Student: The target is a DUF3303 domain-containing protein from Mycobacteriales: MKYVITWTVREGGSAAENEEAARRSLEVFARWTPAEGANFHQFLGRLDGTGGFAFVEADDPNDILDGPTKFGPFFEFHVYPVADIAVTTEAAQHAVEFRGSIS

The starting design is a nanobody: QVQLVESGGALVQPGGSLRLSCAASGFRDTTLFWRWYRQAPGKEREWVAYIYAEGGETSYEDSVKGRFTISRDDARNTVYLQMNSLKPEDTAVYYCAKFYLDSGLDLKESWGQGTQVTVSS

This is the structural model for those sequences.
Amino acid sequence: MKYVITWTVREGGSAAENEEAARRSLEVFARWTPAEGANFHQFLGRLDGTGGFAFVEADDPNDILDGPTKFGPFFEFHVYPVADIAVTTEAAQHAVEFRGSIS
Amino acid sequence: QVQLVESGGALVQPGGSLRLSCAASGFRDTTLFWRWYRQAPGKEREWVAYIYAEGGETSYEDSVKGRFTISRDDARNTVYLQMNSLKPEDTAVYYCAKFYLDSGLDLKESWGQGTQVTVSS
């Protein structure tokens, strides 16, 4: 299955607290190994420095959950199950046909 | 895929020094960071040090702090581990790892085959 994962930095208190959280998150990232079953196809940081995006494929939901749980203290994550646009377009066309068939 | 080759492992006496090298070959990529790990006989592989490619931030496992120094040469696509004041407990196979984005921005990790360090009197 395909997923879009987004994350944003959690708002902290003082500048000192935010600096410490940022330092710690980089330490965790440097020691992180992505779950073996998760394939990260786009791994992007926002230019405003507040978060990032990943396009990920995995068959096991636990492989998707790995990042959000390990980085949860630092980032708020949103995980969106997705399909290629051709799949959703075809489904939309079939739905139009279905509604047209109902008198 | 990036291929990594470690070198510099040897037999040394306690208190000695070694410099390990790890050279990456292969494609254009964007390195995020390098890591060194080690695995002693009968033990699990353990993290030793990391260095970020950007900003150069480093960190070390507690038992090697002050004795080991990780560094990089981006032009040679190489990471180093300078090991000083070596102890018998440092005996292990040492592995380097590179965490990087390939040309398609896919996140990849590559590992070397390892180099043996033996510290004995």

With residues numbered sequentially along each chain, how does it sit?

Tutor: All structures and binding effects here are a model's predictions, plausible but unmeasured. The nanobody's CDR1, CDR2 and framework Trp47 cover the target helix around Leu26 to Arg31. In CDR3, Phe99 meets that helix and the following loop, while Leu101 and residues 105 to 107 lie along the target strand from Phe40 to Phe43.

Student: What does arginine 35 to valine do in CDR1?

Tutor: Arg35 hydrogen-bonds to the target backbone at Ala30 and Trp32. Computed binding goes down sharply, and no reliable pose emerges. Valine's side chain cannot make those bonds, which probably explains the loss.

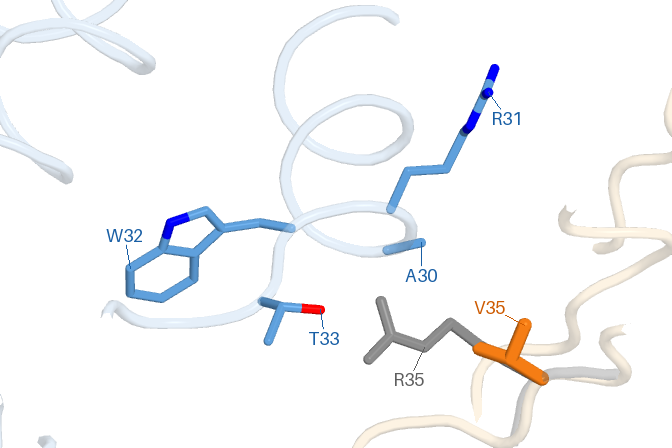
Arginine 35 (gray) to valine (orange), overlaid on the earlier pose, with target Ala30, Arg31, Trp32 and Thr33 (blue). Dashes in these pictures mark polar contacts in a single prediction; a bond that most other predictions lack is treated as absent in the text.

Student: And tyrosine 50 to arginine, in CDR2?

Tutor: Tyr50 rests against target Glu27, Ala30 and Arg31. This design comes out far behind in the prediction, its placement uncertain. Losing the ring's flat surface against the helix is a likely cause.

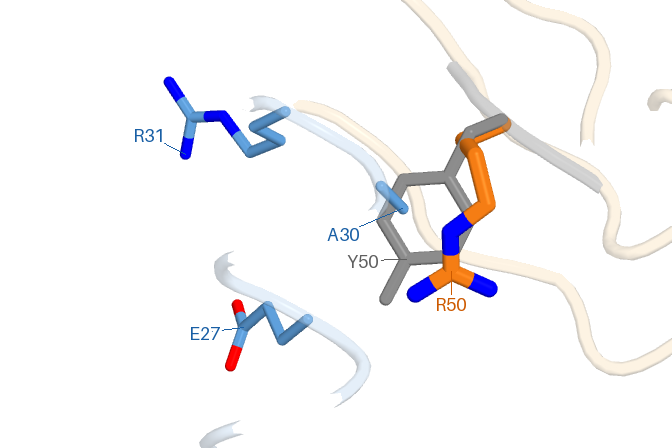
Tyrosine 50 to arginine, overlaid on the earlier pose, with target Glu27, Ala30 and Arg31.

Student: What about aspartate 106 to serine, in CDR3?

Tutor: Asp106 lies against target His41. Computed binding is essentially unchanged, so the start remains the running best. Serine only grazes target Phe40 and His41, suggesting that the aspartate adds little.

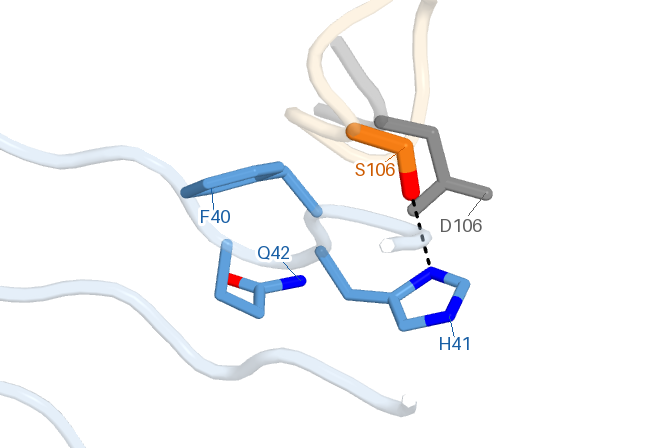
Aspartate 106 to serine, with target Phe40, His41 and Gln42.

Student: Next door, leucine 105 to glycine?

Tutor: Leu105 contacts target Gln42. Computed binding goes up, making this the running best. Gly105 forms a backbone-to-backbone hydrogen bond with that glutamine, perhaps because glycine's flexibility lets the loop settle against the strand.

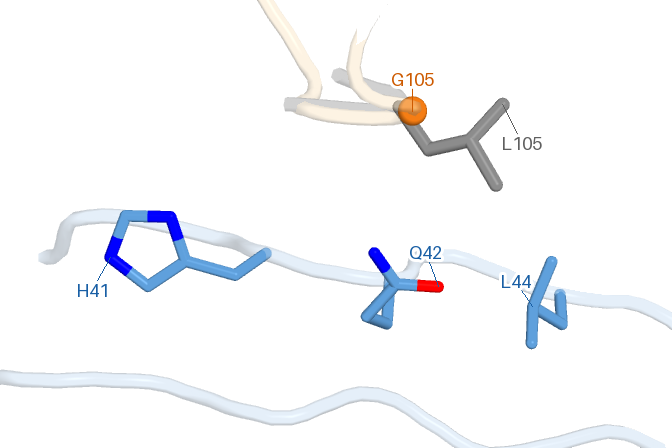
Leucine 105 to glycine, with target His41, Gln42 and Leu44.

Student: Keeping Gly105, how does leucine 107 to phenylalanine fare?

Tutor: Leu107 nestles against target Phe40 and Phe43, and its backbone hydrogen-bonds to that of Phe40. The design falls far behind in the prediction, with no dependable pose. The larger ring may not fit there.

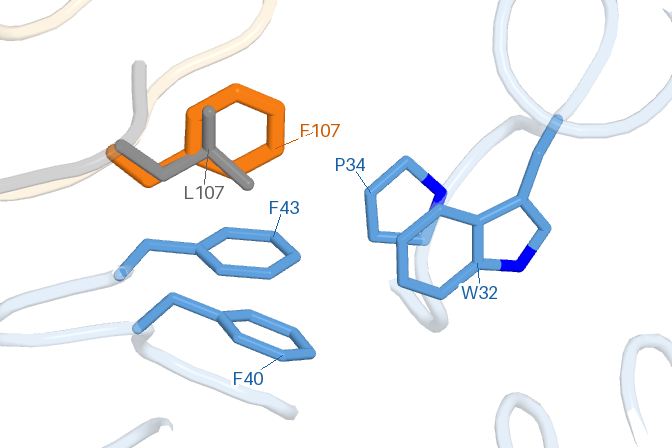
Leucine 107 to phenylalanine, with target Trp32, Pro34, Phe40 and Phe43.

Student: And arginine 35 to leucine?

Tutor: This replaces the side chain bonded to the backbone of target Ala30 and Trp32. Computed binding goes down steeply, and the placement is unresolved. Leucine is longer than valine but also nonpolar, so hydrogen bonding seems to be what matters.

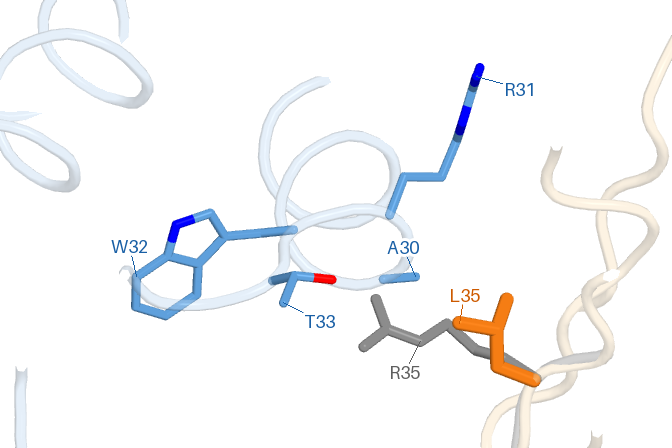
Arginine 35 to leucine, overlaid on the earlier pose, with target Ala30, Arg31, Trp32 and Thr33.

Student: What happens with phenylalanine 99 to tyrosine?

Tutor: Phe99 sits against target Phe29, Trp32 and Pro34. In the prediction, tyrosine comes out far behind, without a trustworthy pose. Its added hydroxyl may be hard to accommodate in this nonpolar patch.

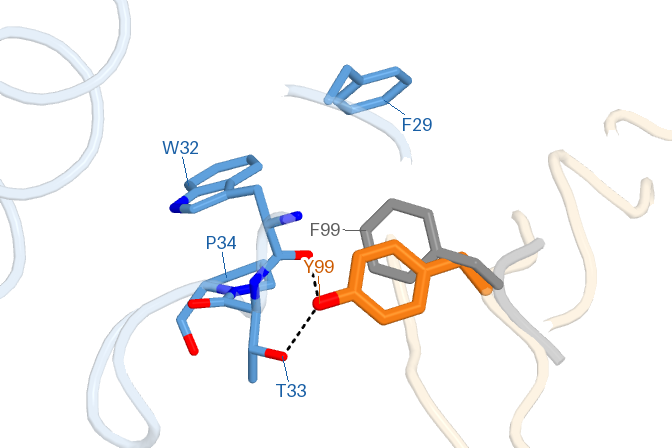
Phenylalanine 99 to tyrosine, with target Phe29, Trp32, Thr33 and Pro34.

Student: How about tyrosine 50 to asparagine?

Tutor: In the running best, Tyr50 covers target Ala30 and Arg31. Computed binding goes down a long way, leaving the pose in doubt. Like arginine, asparagine presumably cannot replace the aromatic packing.

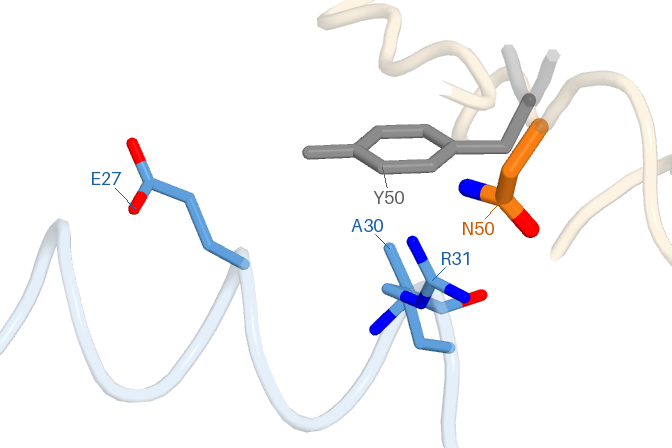
Tyrosine 50 to asparagine, with target Glu27, Ala30 and Arg31.

Student: In CDR1, phenylalanine 33 to valine?

Tutor: Phe33 touches target Phe29 and Ala30. This design comes out ahead in the prediction and becomes the running best. Val33 keeps only the Ala30 contact, but the nanobody's Arg35 now meets target Arg31, and its Glu109 hydrogen-bonds to target Thr33. A smaller side chain may let its neighbours approach more closely.

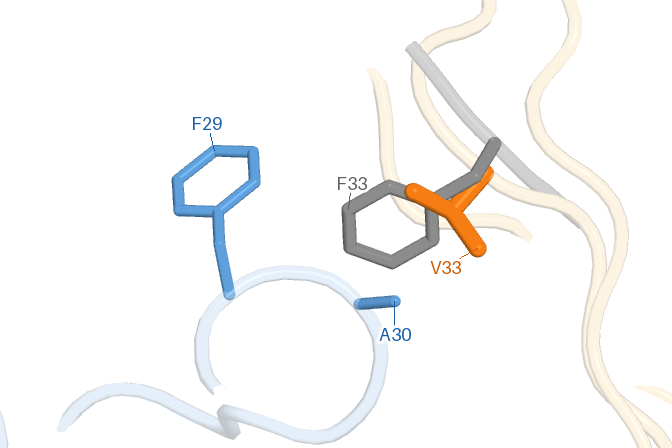
Phenylalanine 33 to valine, with target Phe29 and Ala30.

Student: With Val33 carried forward, what of leucine 107 to isoleucine?

Tutor: Leu107 still contacts target Phe40 and Phe43 and pairs with the strand backbone. Computed binding goes down heavily, and no clear pose results. Isoleucine is the same size but branches nearer the backbone, so shape appears important.

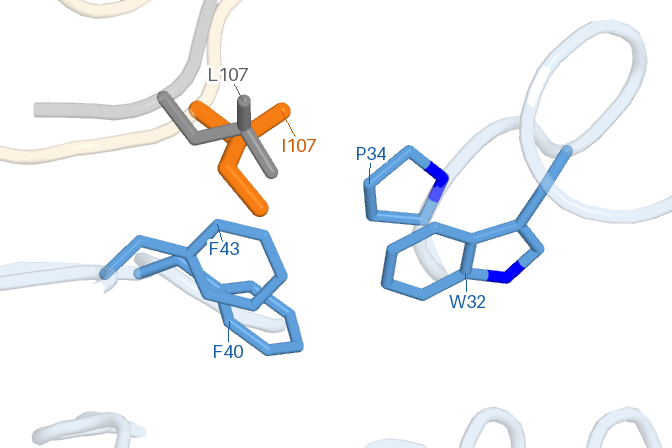
Leucine 107 to isoleucine, overlaid on the earlier pose, with target Trp32, Pro34, Phe40 and Phe43.

Student: And aspartate 106 to alanine?

Tutor: Asp106 now both touches and hydrogen-bonds to target His41. Computed binding goes up, and alanine joins the running best. It keeps the packing without the bond. A small nonpolar group may be cheaper to bury than aspartate or serine, though the contacts alone don't explain the gain.

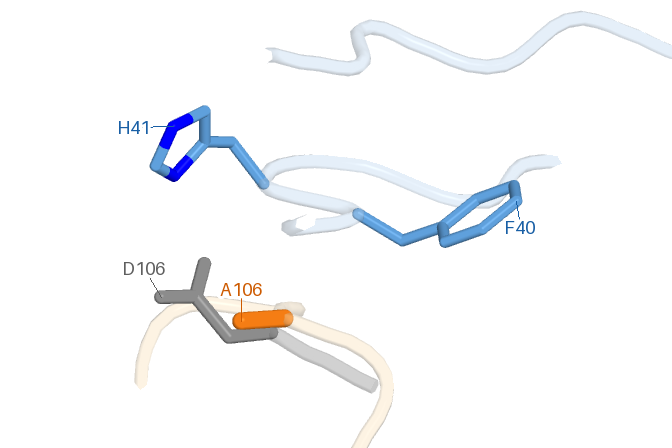
Aspartate 106 to alanine, with target Phe40 and His41.

Student: What does phenylalanine 99 to tyrosine do on this background?

Tutor: Phe99 still lies against target Phe29, Trp32 and Pro34. Again the design comes out far behind in the prediction. Tyrosine keeps those contacts and hydrogen-bonds to the target backbone at Trp32 and Thr33, while the nanobody's Val33 and Tyr50 gain helix contacts. However, its Arg35 loses backbone bonds to target Phe29 and Ala30, along with the Arg31 contact. Accommodating the hydroxyl seems to disturb more valuable interactions.

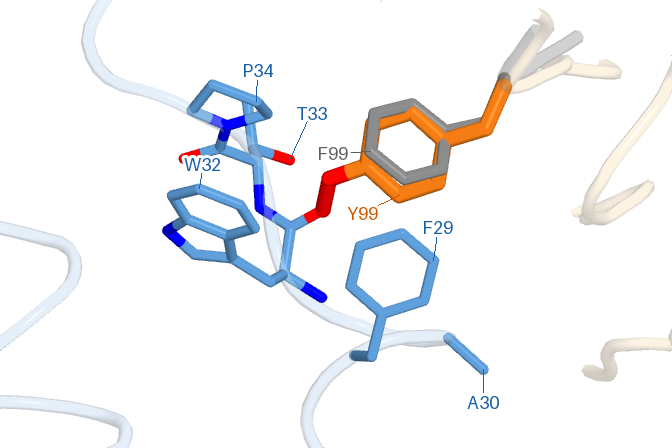
Phenylalanine 99 to tyrosine, with target Phe29, Ala30, Trp32, Thr33 and Pro34.

Student: And glycine 104 to asparagine, in CDR3?

Tutor: Gly104 hydrogen-bonds through its backbone to target Gln42. The two designs come out level in the prediction, and glycine stays. Asparagine keeps the same bond, which probably depends little on the side chain.

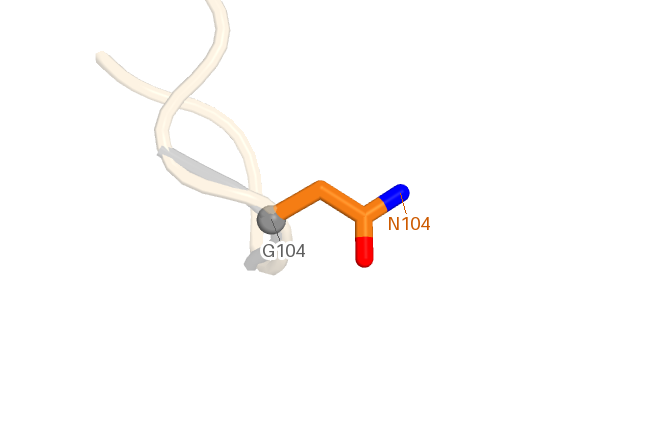
Glycine 104 to asparagine, with no target residue close enough to draw.

Student: What about phenylalanine 99 to valine?

Tutor: This removes the ring lying on target Phe29, Trp32 and Pro34. Computed binding goes down. Val99 makes no consistent target contact, probably being too short. The nanobody's Val33 and Glu109 gain some packing, but its Arg35 loses hold of target Phe29 and Arg31.

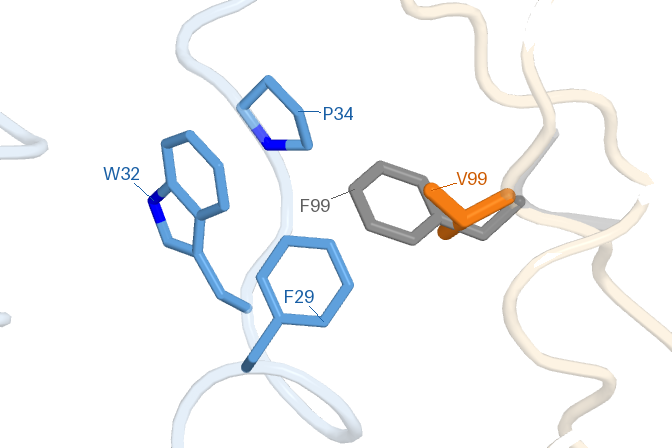
Phenylalanine 99 to valine, with target Phe29, Trp32 and Pro34.

Student: How does leucine 107 to histidine do?

Tutor: Leu107 is tucked against target Phe40 and Phe43. Histidine puts the design far behind in the prediction, with no settled placement. A polar ring likely suits neither the shape nor the hydrophobic character of this spot.

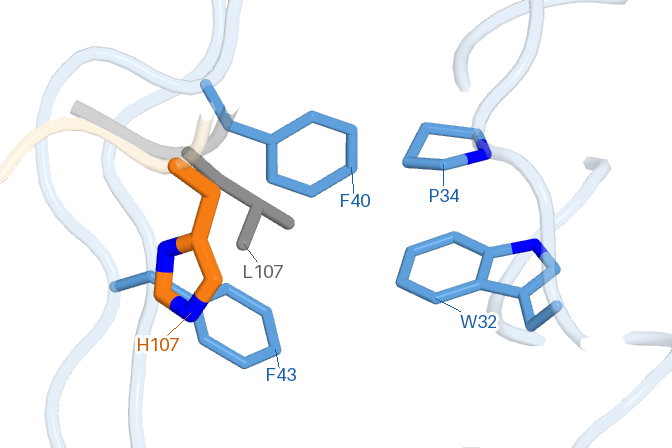
Leucine 107 to histidine, overlaid on the earlier pose, with target Trp32, Pro34, Phe40 and Phe43.

Student: And leucine 101 to isoleucine?

Tutor: Leu101 only brushes target Phe43 in the running best. Computed binding holds about steady, so leucine stays. Isoleucine meets that ring more fully, but the contact apparently adds little.

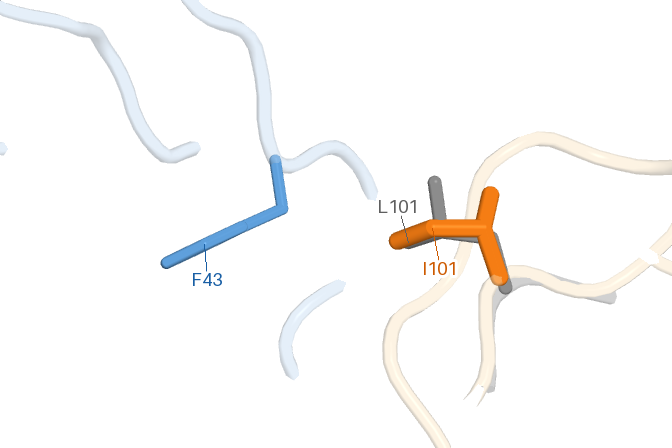
Leucine 101 to isoleucine, with target Phe43.

Student: Which design is best overall?

Tutor: The one combining leucine 105 to glycine, phenylalanine 33 to valine and aspartate 106 to alanine. It comes out far ahead of the start in the prediction, with moderate confidence in its interface.

Its sequence is: QVQLVESGGALVQPGGSLRLSCAASGFRDTTLVWRWYRQAPGKEREWVAYIYAEGGETSYEDSVKGRFTISRDDARNTVYLQMNSLKPEDTAVYYCAKFYLDSGGALKESWGQGTQVTVSS

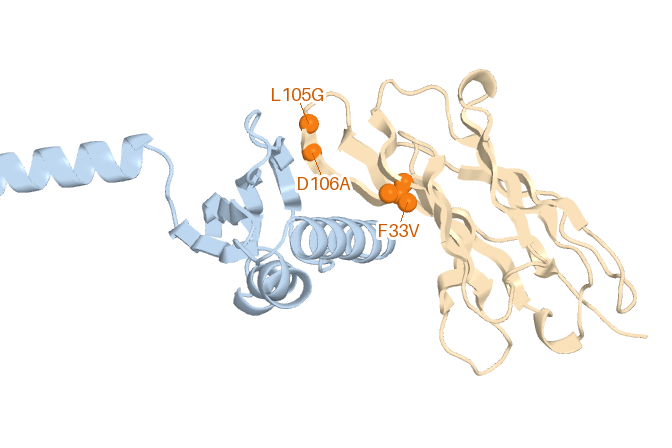
The final complex, with the target pale blue, the nanobody pale orange and side chains that differ from the start as orange spheres.

Student: So what does this target want from a binder?

Tutor: Along the target's helix and following loop, the predictions favor a binder with Arg35 to hydrogen-bond to the backbone, Tyr50 for aromatic packing, and Phe99 as a large ring without a hydroxyl. The binder's Leu32, Trp47 and Tyr52 also touch the helix, though no substitution tests them. Along the strand, they favor backbone hydrogen bonds and the particular shape of Leu107 against target Phe40 and Phe43.

Beside those anchors, they favor small residues: valine at 33, glycine at 105 and alanine at 106. Positions 101 and 104 each tolerate the substitution tried. The predictions argue against nonpolar replacements at 35, losing the ring at 50, tyrosine or valine at 99, and rings or branching near the backbone at 107.